Side-chain edits in a minibinder against a bacterial phosphatase-domain protein

The target was a bacterial phosphotyrosine protein phosphatase I domain-containing protein.

Target sequence: MTERIYNVLILCTGNSARSIMAEALINTMGQGRFRAYSAGSHPTGKVNPFAVEKVESVNYPTENLRSKSWDEYATPDAPKMDFIITVCDNAAGEMCPVWPGQPISAHWGFEDPAAVEGTDAEKRRALEQTFRHMMNRVRLFVNLPLKMLDQTAIKRELANIGKTEQEA

Starting binder sequence: SHKRQLRRLQARAKKLRARLDALRAAGLTGSKAFKRTERQIAATMKVIRKVVLARFKHIDREFAKLKAKTGFDKRAAYLDLVN

Structure prediction before any mutation:
Amino acid sequence: MTERIYNVLILCTGNSARSIMAEALINTMGQGRFRAYSAGSHPTGKVNPFAVEKVESVNYPTENLRSKSWDEYATPDAPKMDFIITVCDNAAGEMCPVWPGQPISAHWGFEDPAAVEGTDAEKRRALEQTFRHMMNRVRLFVNLPLKMLDQTAIKRELANIGKTEQEA
Amino acid sequence: SHKRQLRRLQARAKKLRARLDALRAAGLTGSKAFKRTERQIAATMKVIRKVVLARFKHIDREFAKLKAKTGFDKRAAYLDLVN
Repeated sequence: MTERIYNVLILCTGNSARSIMAEALINTMGQGRFRAYSAGSHPTGKVNPFAVEKVESVNYPTENLRSKSWDEYATPDAPKMDFIITVCDNAAGEMCPVWPGQPISAHWGFEDPAAVEGTDAEKRRALEQTFRHMMNRVRLFVNLPLKMLDQTAIKRELANIGKTEQEA
Repeated sequence: SHKRQLRRLQARAKKLRARLDALRAAGLTGSKAFKRTERQIAATMKVIRKVVLARFKHIDREFAKLKAKTGFDKRAAYLDLVN
């Protein structure tokens, strides 16, 4: 009877674009089996407006989106995370906070779409490309048969998802 | 169908997990049988990933047809197709 809900923390440096979009995708595509949160090591304080457009496009509520510190999730009162996923290009291994619950960690690097300079159209295109790439990884993640895998296999499969390239 | 194929692959993963658990309980985690079972689980998961991606490629194509036919472009309807 009790279907457990898996808590997922998505980390990015700024918590303004990539981690915001991944939070939205997991929460909307996870079929009630996942609860995703996002945070940053150095939050910018403002969510990227083109990322807001993308999360709006999947009917994810935008009124409570905020760029916030990972410290909010390292307290005893914070949700105990089952998974920690980093989405910055080179964030693996340099951020080692002690998270409650001993979560399984993985790195799913994405190029920073906010680094694209140019017109609004070029910036939207960069966000759209990252969003589609994330969607493919999230599709694989939320469809993992977690109940049928031991912890070693789960960690391996999360790493394999992080190696999934965007389709041409 | 992709759903039927995924159900079969999940049943195989469950069977392989039961075998892995039995080998672990027997203290055989260093054995060839244990390593073979781990490789079989990994191979099964590789196929599961391919089938999941193929399913969503199919769904993406169906959504593109609907968008072209009706002018409909709201991503919420797309998520109904995938959920």

Every structure and outcome here reflects a computed view of the interface, not a laboratory measurement.

1. With the binder edits Ile41 to Val, Ile48 to Tyr and Arg75 to Tyr, predicted binding went up. In helix 2, Ile48 had only grazed target Pro145, whereas Tyr48 packed against it and hydrogen-bonded to the backbone of target Asn143. Val41 remained marginal. In helix 3, Arg75 had formed a salt bridge with target Glu128 but lay near the like charge of target Lys54. Tyr75 hydrogen-bonded to target Glu128 and Arg132 and added packing against Val58, Phe131 and Met135. Both rings plausibly suited these partly nonpolar surfaces, although no edit was tested alone here. This mutant became the template, the running best on which further edits were made.

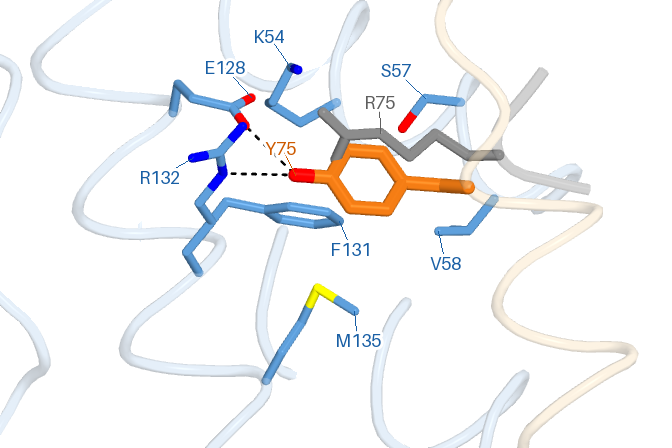
Binder Arg75 (gray) to Tyr (orange), with target residues in blue, including Lys54, Glu128, Phe131, Arg132 and Met135. Throughout, dashed lines are the polar contacts of just the one model drawn; some don't hold up in repeat predictions, and the text doesn't count them.

2. Introducing Phe56 to Gly into the binder increased its predicted affinity. The helix 2 phenylalanine had rested against target Arg139, which glycine scarcely reached. However, binder Val52 now packed against Arg139, and binder Leu53 against target Asn136. Binder Tyr75 gained a hydrogen bond to Arg139 while giving up contacts with target Ser57, Val58 and Glu128. Removing the ring may have let its neighbours settle around the arginine. This mutant became the template.

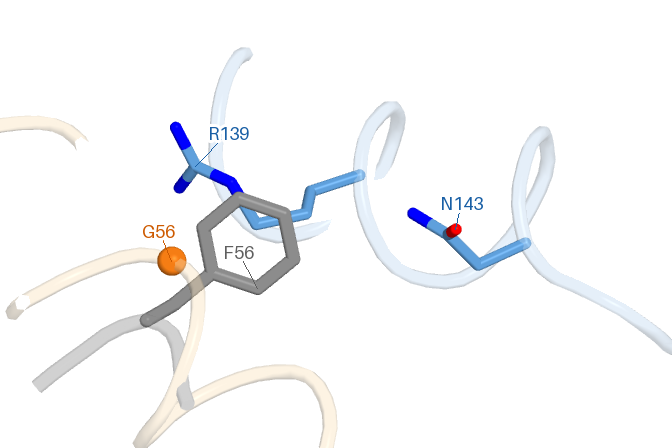
Binder Phe56 to Gly, beside target Arg139 and Asn143.

3. The Tyr48 to Ile edit seemed to hurt predicted binding badly. The tyrosine had lain against target Asn143 and Pro145 and hydrogen-bonded to the Asn143 backbone; isoleucine kept only a glancing touch on Pro145. This reversal isolated position 48, suggesting that it needed the reach, flat ring or hydroxyl that a short, branched side chain lacks. The template kept Tyr48.

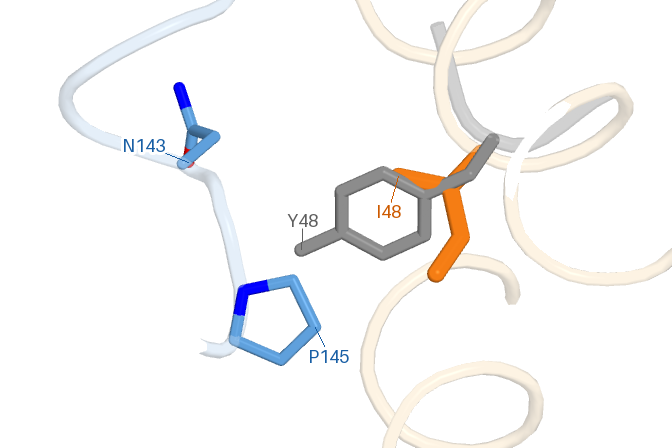
Binder Tyr48 to Ile, beside target Asn143 and Pro145.

4. With Val41 to Ala, Arg49 to Tyr and Ala76 to Tyr, predicted binding went down sharply. In the template, Arg49 of helix 2 packed against target Leu140 and Asn160 and paired with target Glu157, while binder Val41 and Ala76 made only faint contact. The mutant could not be placed reliably on the target, so its contacts offered no explanation and no single edit could be blamed. It was set aside.

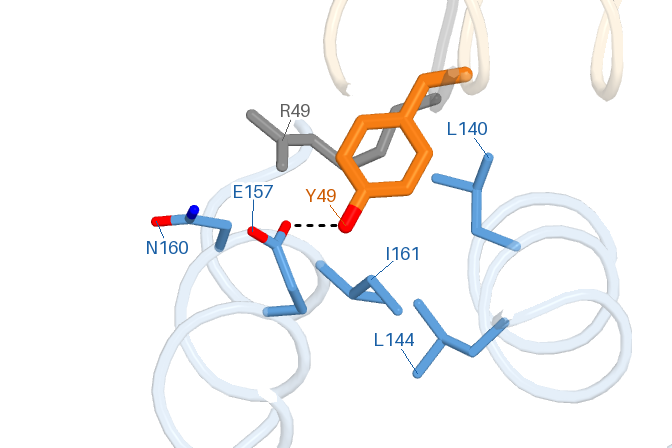
Binder Arg49 to Tyr, with target Leu140, Leu144, Glu157, Asn160 and Ile161.

5. Introducing Arg17 to Asn, Ala43 to Arg and Asp80 to Arg left the binder's predicted affinity essentially unchanged. In helix 1, Asn17 preserved packing against target Met148 and Leu149, and the hydrogen bond to the target backbone moved from Leu149 to Asp150. Binder position 43 had no lasting contact in either form. Arg80 lost the aspartate's hydrogen bond to target Gln31, and binder Asn83 also let go of that residue, suggesting that these contacts contributed little. The template was retained.

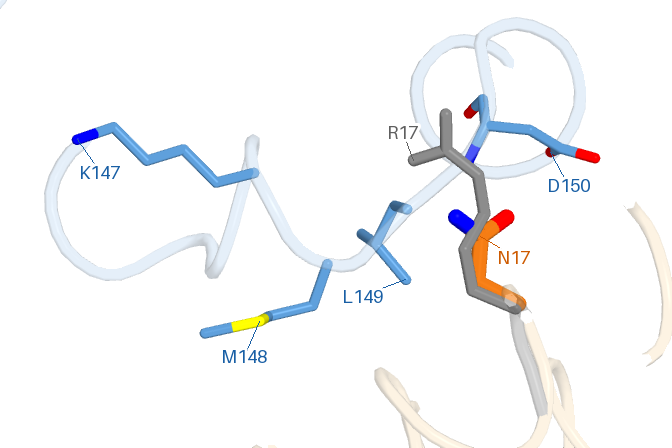
Binder Arg17 to Asn, beside target Lys147, Met148, Leu149 and Asp150.

6. The Leu53 to Lys, Gly56 to Tyr and Asn83 to Gln edits seemed to hurt modelled binding. Lys53 kept the leucine's contact with target Leu140 but lost Asn136, and it put a charge beside a nonpolar side chain. Tyr56 packed against target Arg139 and hydrogen-bonded to Asn143, yet binder Val52 and Tyr75 lost their hold on Arg139, which bonded to binder Tyr78 instead. Gln83 lost touch with target Gln31. Renewed crowding at position 56 or the charge at 53 could have been responsible, but the effects were not separated. None of the edits was kept.

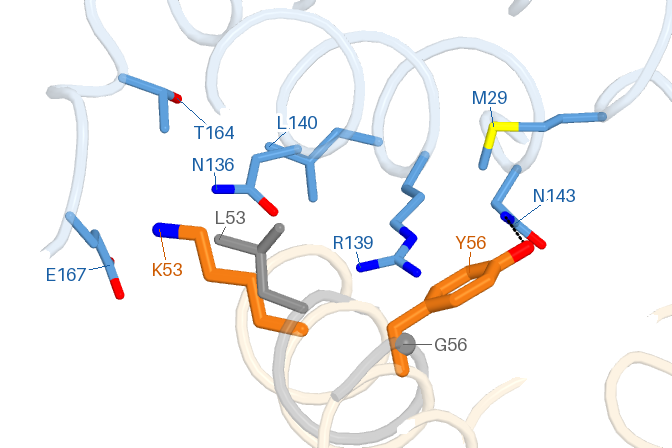
Binder Leu53 to Lys and Gly56 to Tyr, among target residues including Asn136, Arg139, Leu140 and Asn143.

7. With Tyr48 to Ser, Gly56 to Asp and Ala76 to Asp, computed binding fell steeply. No dependable bound arrangement emerged, so the new contacts were unknown. Losing the tyrosine's grip on target Asn143 and Pro145 was a likely cause, given mutant 3, although the aspartates also added charge where small residues had skimmed target Arg139 and Thr28. The template stood.

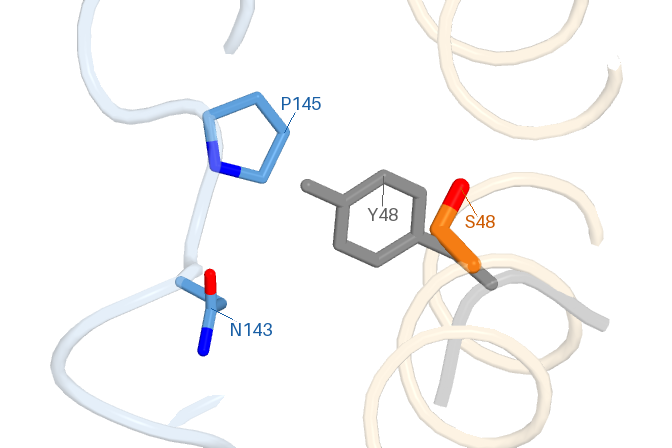
Binder Tyr48 to Ser, with the mutant laid onto the template's pose beside target Asn143 and Pro145.

8. Introducing Arg17 to Asn, Arg24 to Lys and Lys74 to Asn left predicted affinity about where it was. Asn17 again lay against target Met148 and Leu149 and bonded to the Asp150 backbone. Lys24, also in helix 1, preserved the positive charge and the salt bridge to target Asp150. Binder loop position 74 hardly reached target Asn59 with either side chain. The new residues apparently did much the same work as the old, and they were not carried forward.

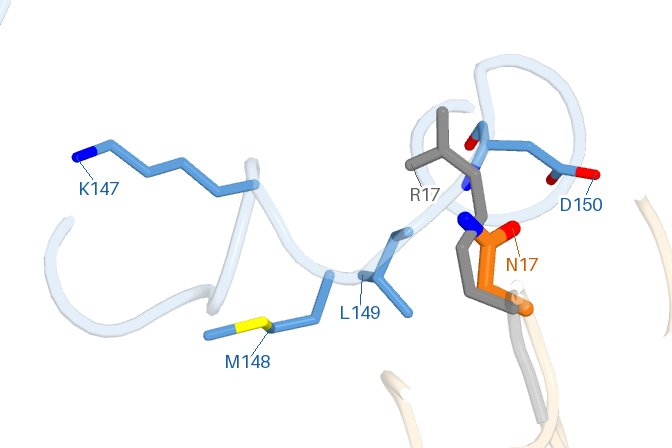
Binder Arg17 to Asn, with the target segment from Lys147 to Asp150.

9. The Arg49 to Phe edit seemed to do little to predicted binding. The binder lost its salt bridge to target Glu157 and its packing against Asn160, but the ring kept contact with target Leu140 and reached Leu144 and Ile161. Hydrophobic packing probably compensated for the ion pair. An aromatic ring was therefore tolerable here, and loss of the salt bridge alone was unlikely to explain mutant 4. The template kept Arg49.

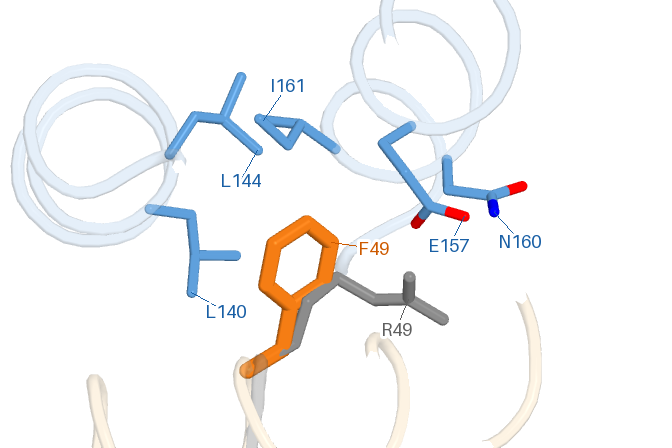
Binder Arg49 to Phe, among target Leu140, Leu144, Glu157, Asn160 and Ile161.

10. With Arg17 to Asn, Lys74 to Asn and Asp80 to Tyr, predicted binding stayed roughly level. Asn17 still packed against target Met148 and Leu149, this time without a backbone hydrogen bond. Asn74 remained on the fringe near target Asn59, and Tyr80 gave up the hydrogen bond to target Gln31. Neither lost bond appeared essential, perhaps because water can satisfy polar groups at an interface's edge. The template was unchanged.

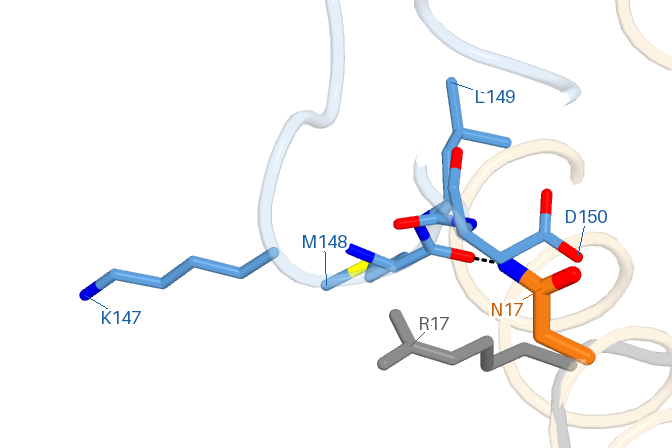
Binder Arg17 to Asn, near target Met148, Leu149 and Asp150.

11. Introducing Asp80 to Phe into helix 3 made no appreciable difference to computed affinity. The aspartate had hydrogen-bonded to target Gln31. A phenylalanine side chain cannot do so, but Phe80 bonded to Gln31 through its backbone. Together with the arginine and tyrosine variants, this suggested a position largely indifferent to side-chain chemistry. The edit was not adopted.

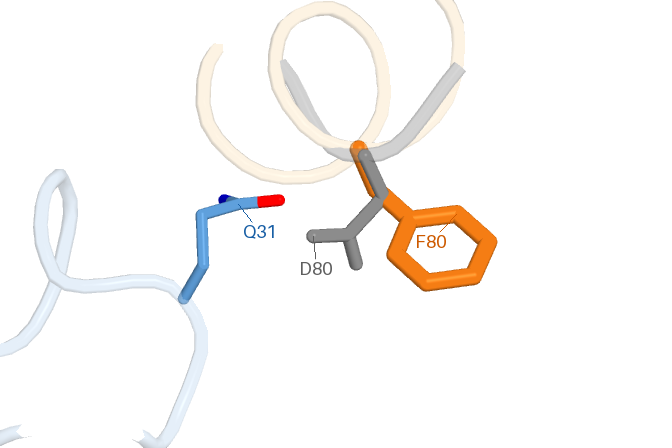
Binder Asp80 to Phe, beside target Gln31.

12. The Asp60 to Val edit seemed to hurt predicted binding. The helix 2 aspartate had formed a salt bridge with target Arg139, which the uncharged valine merely brushed. Binder Tyr75 also lost its hydrogen bond to Arg139 and engaged target Ser57 and Glu128 instead. The carboxylate probably both balanced the arginine's charge and held it in place for other partners. The template kept Asp60.

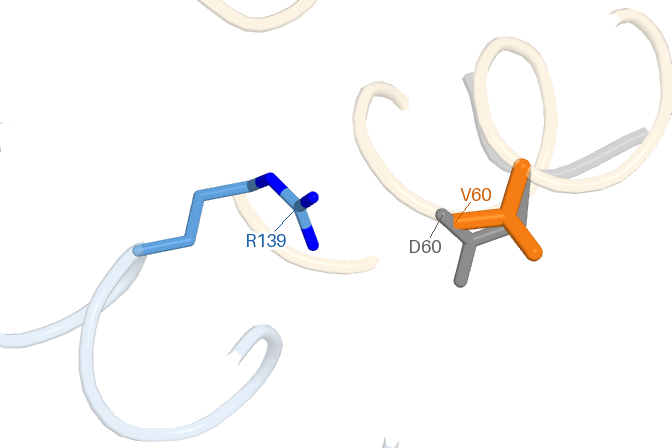
Binder Asp60 to Val beside target Arg139, with the template binder laid onto the mutant's pose.

13. With Leu79 to Trp, modelled binding stayed about the same. In helix 3, the leucine had packed against target Met29 and used its backbone to bond to target Gln31. Tryptophan packed against target Met29 and Arg139 and hydrogen-bonded to the Met29 backbone. Binder Tyr75 and Ala76 gained contact with target Asn59, while binder Asp80 and Asn83 released Gln31. The larger ring apparently traded one set of contacts for another, and the template kept Leu79.

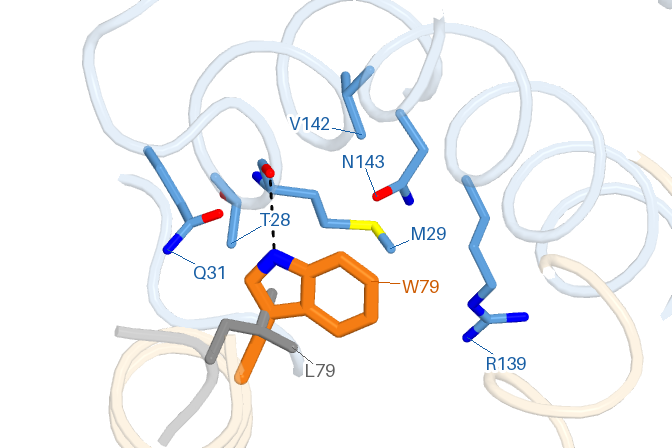
Binder Leu79 to Trp, with target residues including Thr28, Met29, Gln31 and Arg139.

14. Introducing Arg24 to Gln into the binder left its predicted affinity much as before. The salt bridge to target Asp150 disappeared, and glutamine found no stable partner. In contrast to the pair broken in mutant 12, this one appeared dispensable, illustrating that the worth of a salt bridge depends on its surroundings. Arg24 stayed in the template.

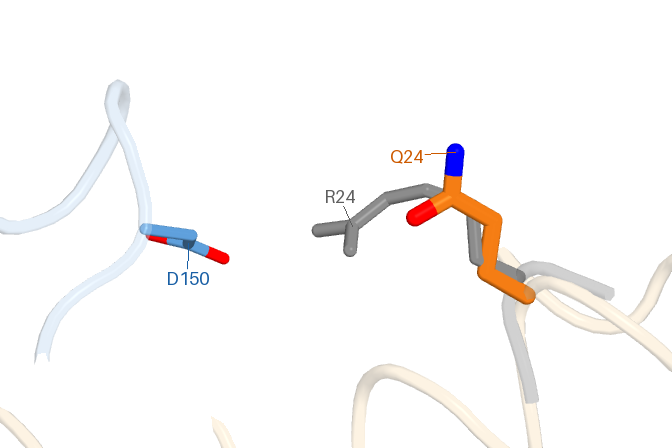
Binder Arg24 to Gln, beside target Asp150.

15. The Asn83 to Gln edit seemed to do almost nothing in the prediction. At the binder's C terminus, the longer amide packed against and hydrogen-bonded to target Gln31 just as the shorter one had. This pointed to the edits at positions 53 and 56 as the likelier causes of the decline in mutant 6. The template remained as it was.

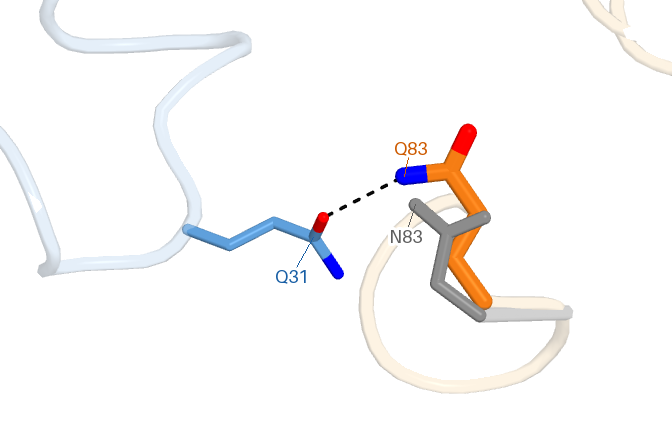
Binder Asn83 to Gln, beside target Gln31.

16. With Ala13 to Leu, Leu53 to Met and Asp73 to Asn, predicted binding held about steady. In helix 1, Ala13 had scarcely met the target; Leu13 reached target Pro145, but binder Gln10 lost that same contact. Met53 reproduced the leucine's packing against target Asn136 and Leu140, consistent with a site suited to a medium-sized nonpolar residue. Binder loop position 73 stayed at the margin near target Asn59. These edits were not kept.

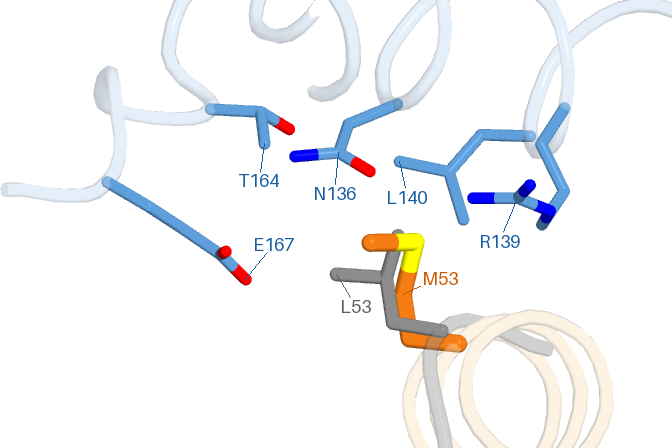
Binder Leu53 to Met, among target residues including Asn136, Arg139 and Leu140.

17. Introducing Ala13 to Ile left computed affinity essentially unchanged. Isoleucine packed against target Met148, which alanine had only grazed, but binder Lys14 lost its contact with Met148 and binder Arg17 its packing against target Leu149. As with leucine at this position, the added bulk seemed to displace neighbouring contacts. The template kept Ala13.

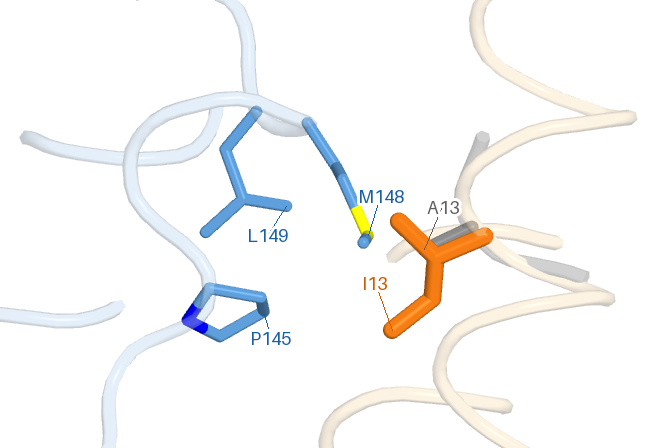
Binder Ala13 to Ile, beside target Pro145, Met148 and Leu149.

The best design overall was mutant 2, which carried Ile41 to Val, Ile48 to Tyr, Phe56 to Gly and Arg75 to Tyr. It was predicted to bind far better than the starting binder, and its interface was modelled with confidence.

Final binder sequence: SHKRQLRRLQARAKKLRARLDALRAAGLTGSKAFKRTERQVAATMKVYRKVVLARGKHIDREFAKLKAKTGFDKYAAYLDLVN

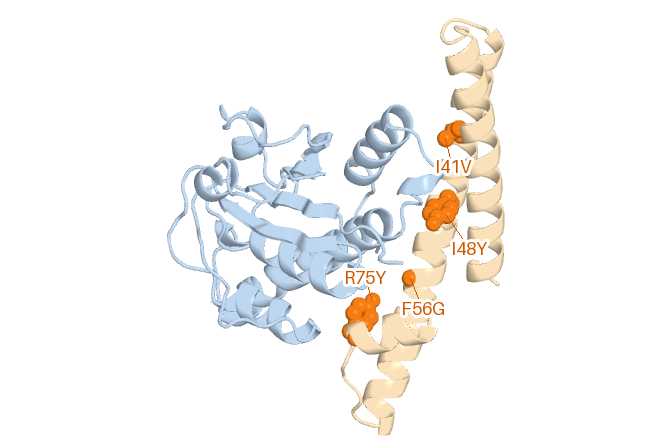
The final complex, with the target in pale blue, the binder in pale orange and the side chains that differ from the start as orange spheres.

The predictions favored a binder anchored by helix 2 on the target's stretch from Asn136 to Pro145. Single edits supported three choices in the binder: tyrosine over isoleucine at 48, against target Asn143 and Pro145; glycine over phenylalanine at 56, probably to leave room around target Arg139; and aspartate over valine at 60, to pair with that arginine. Binder Met45 and Val52 supplied further packing but were never varied. Binder position 53 accepted leucine or methionine, and position 49 either a charge-pairing arginine or a nonpolar phenylalanine. Binder Tyr75 linked helix 3 to target Met135 and Arg139, although its contribution, like that of binder Val41, was never isolated.

Binder positions 13, 17, 24, 43, 73, 74, 79, 80 and 83 tolerated substitution without a predicted gain. The predictions argued against shrinking Tyr48, placing a large ring at 56 or removing the negative charge at 60. They also disfavored combinations containing alanine at 41, tyrosine at 49, lysine at 53, aspartate at 56, or tyrosine or aspartate at 76, though none of these was tested alone.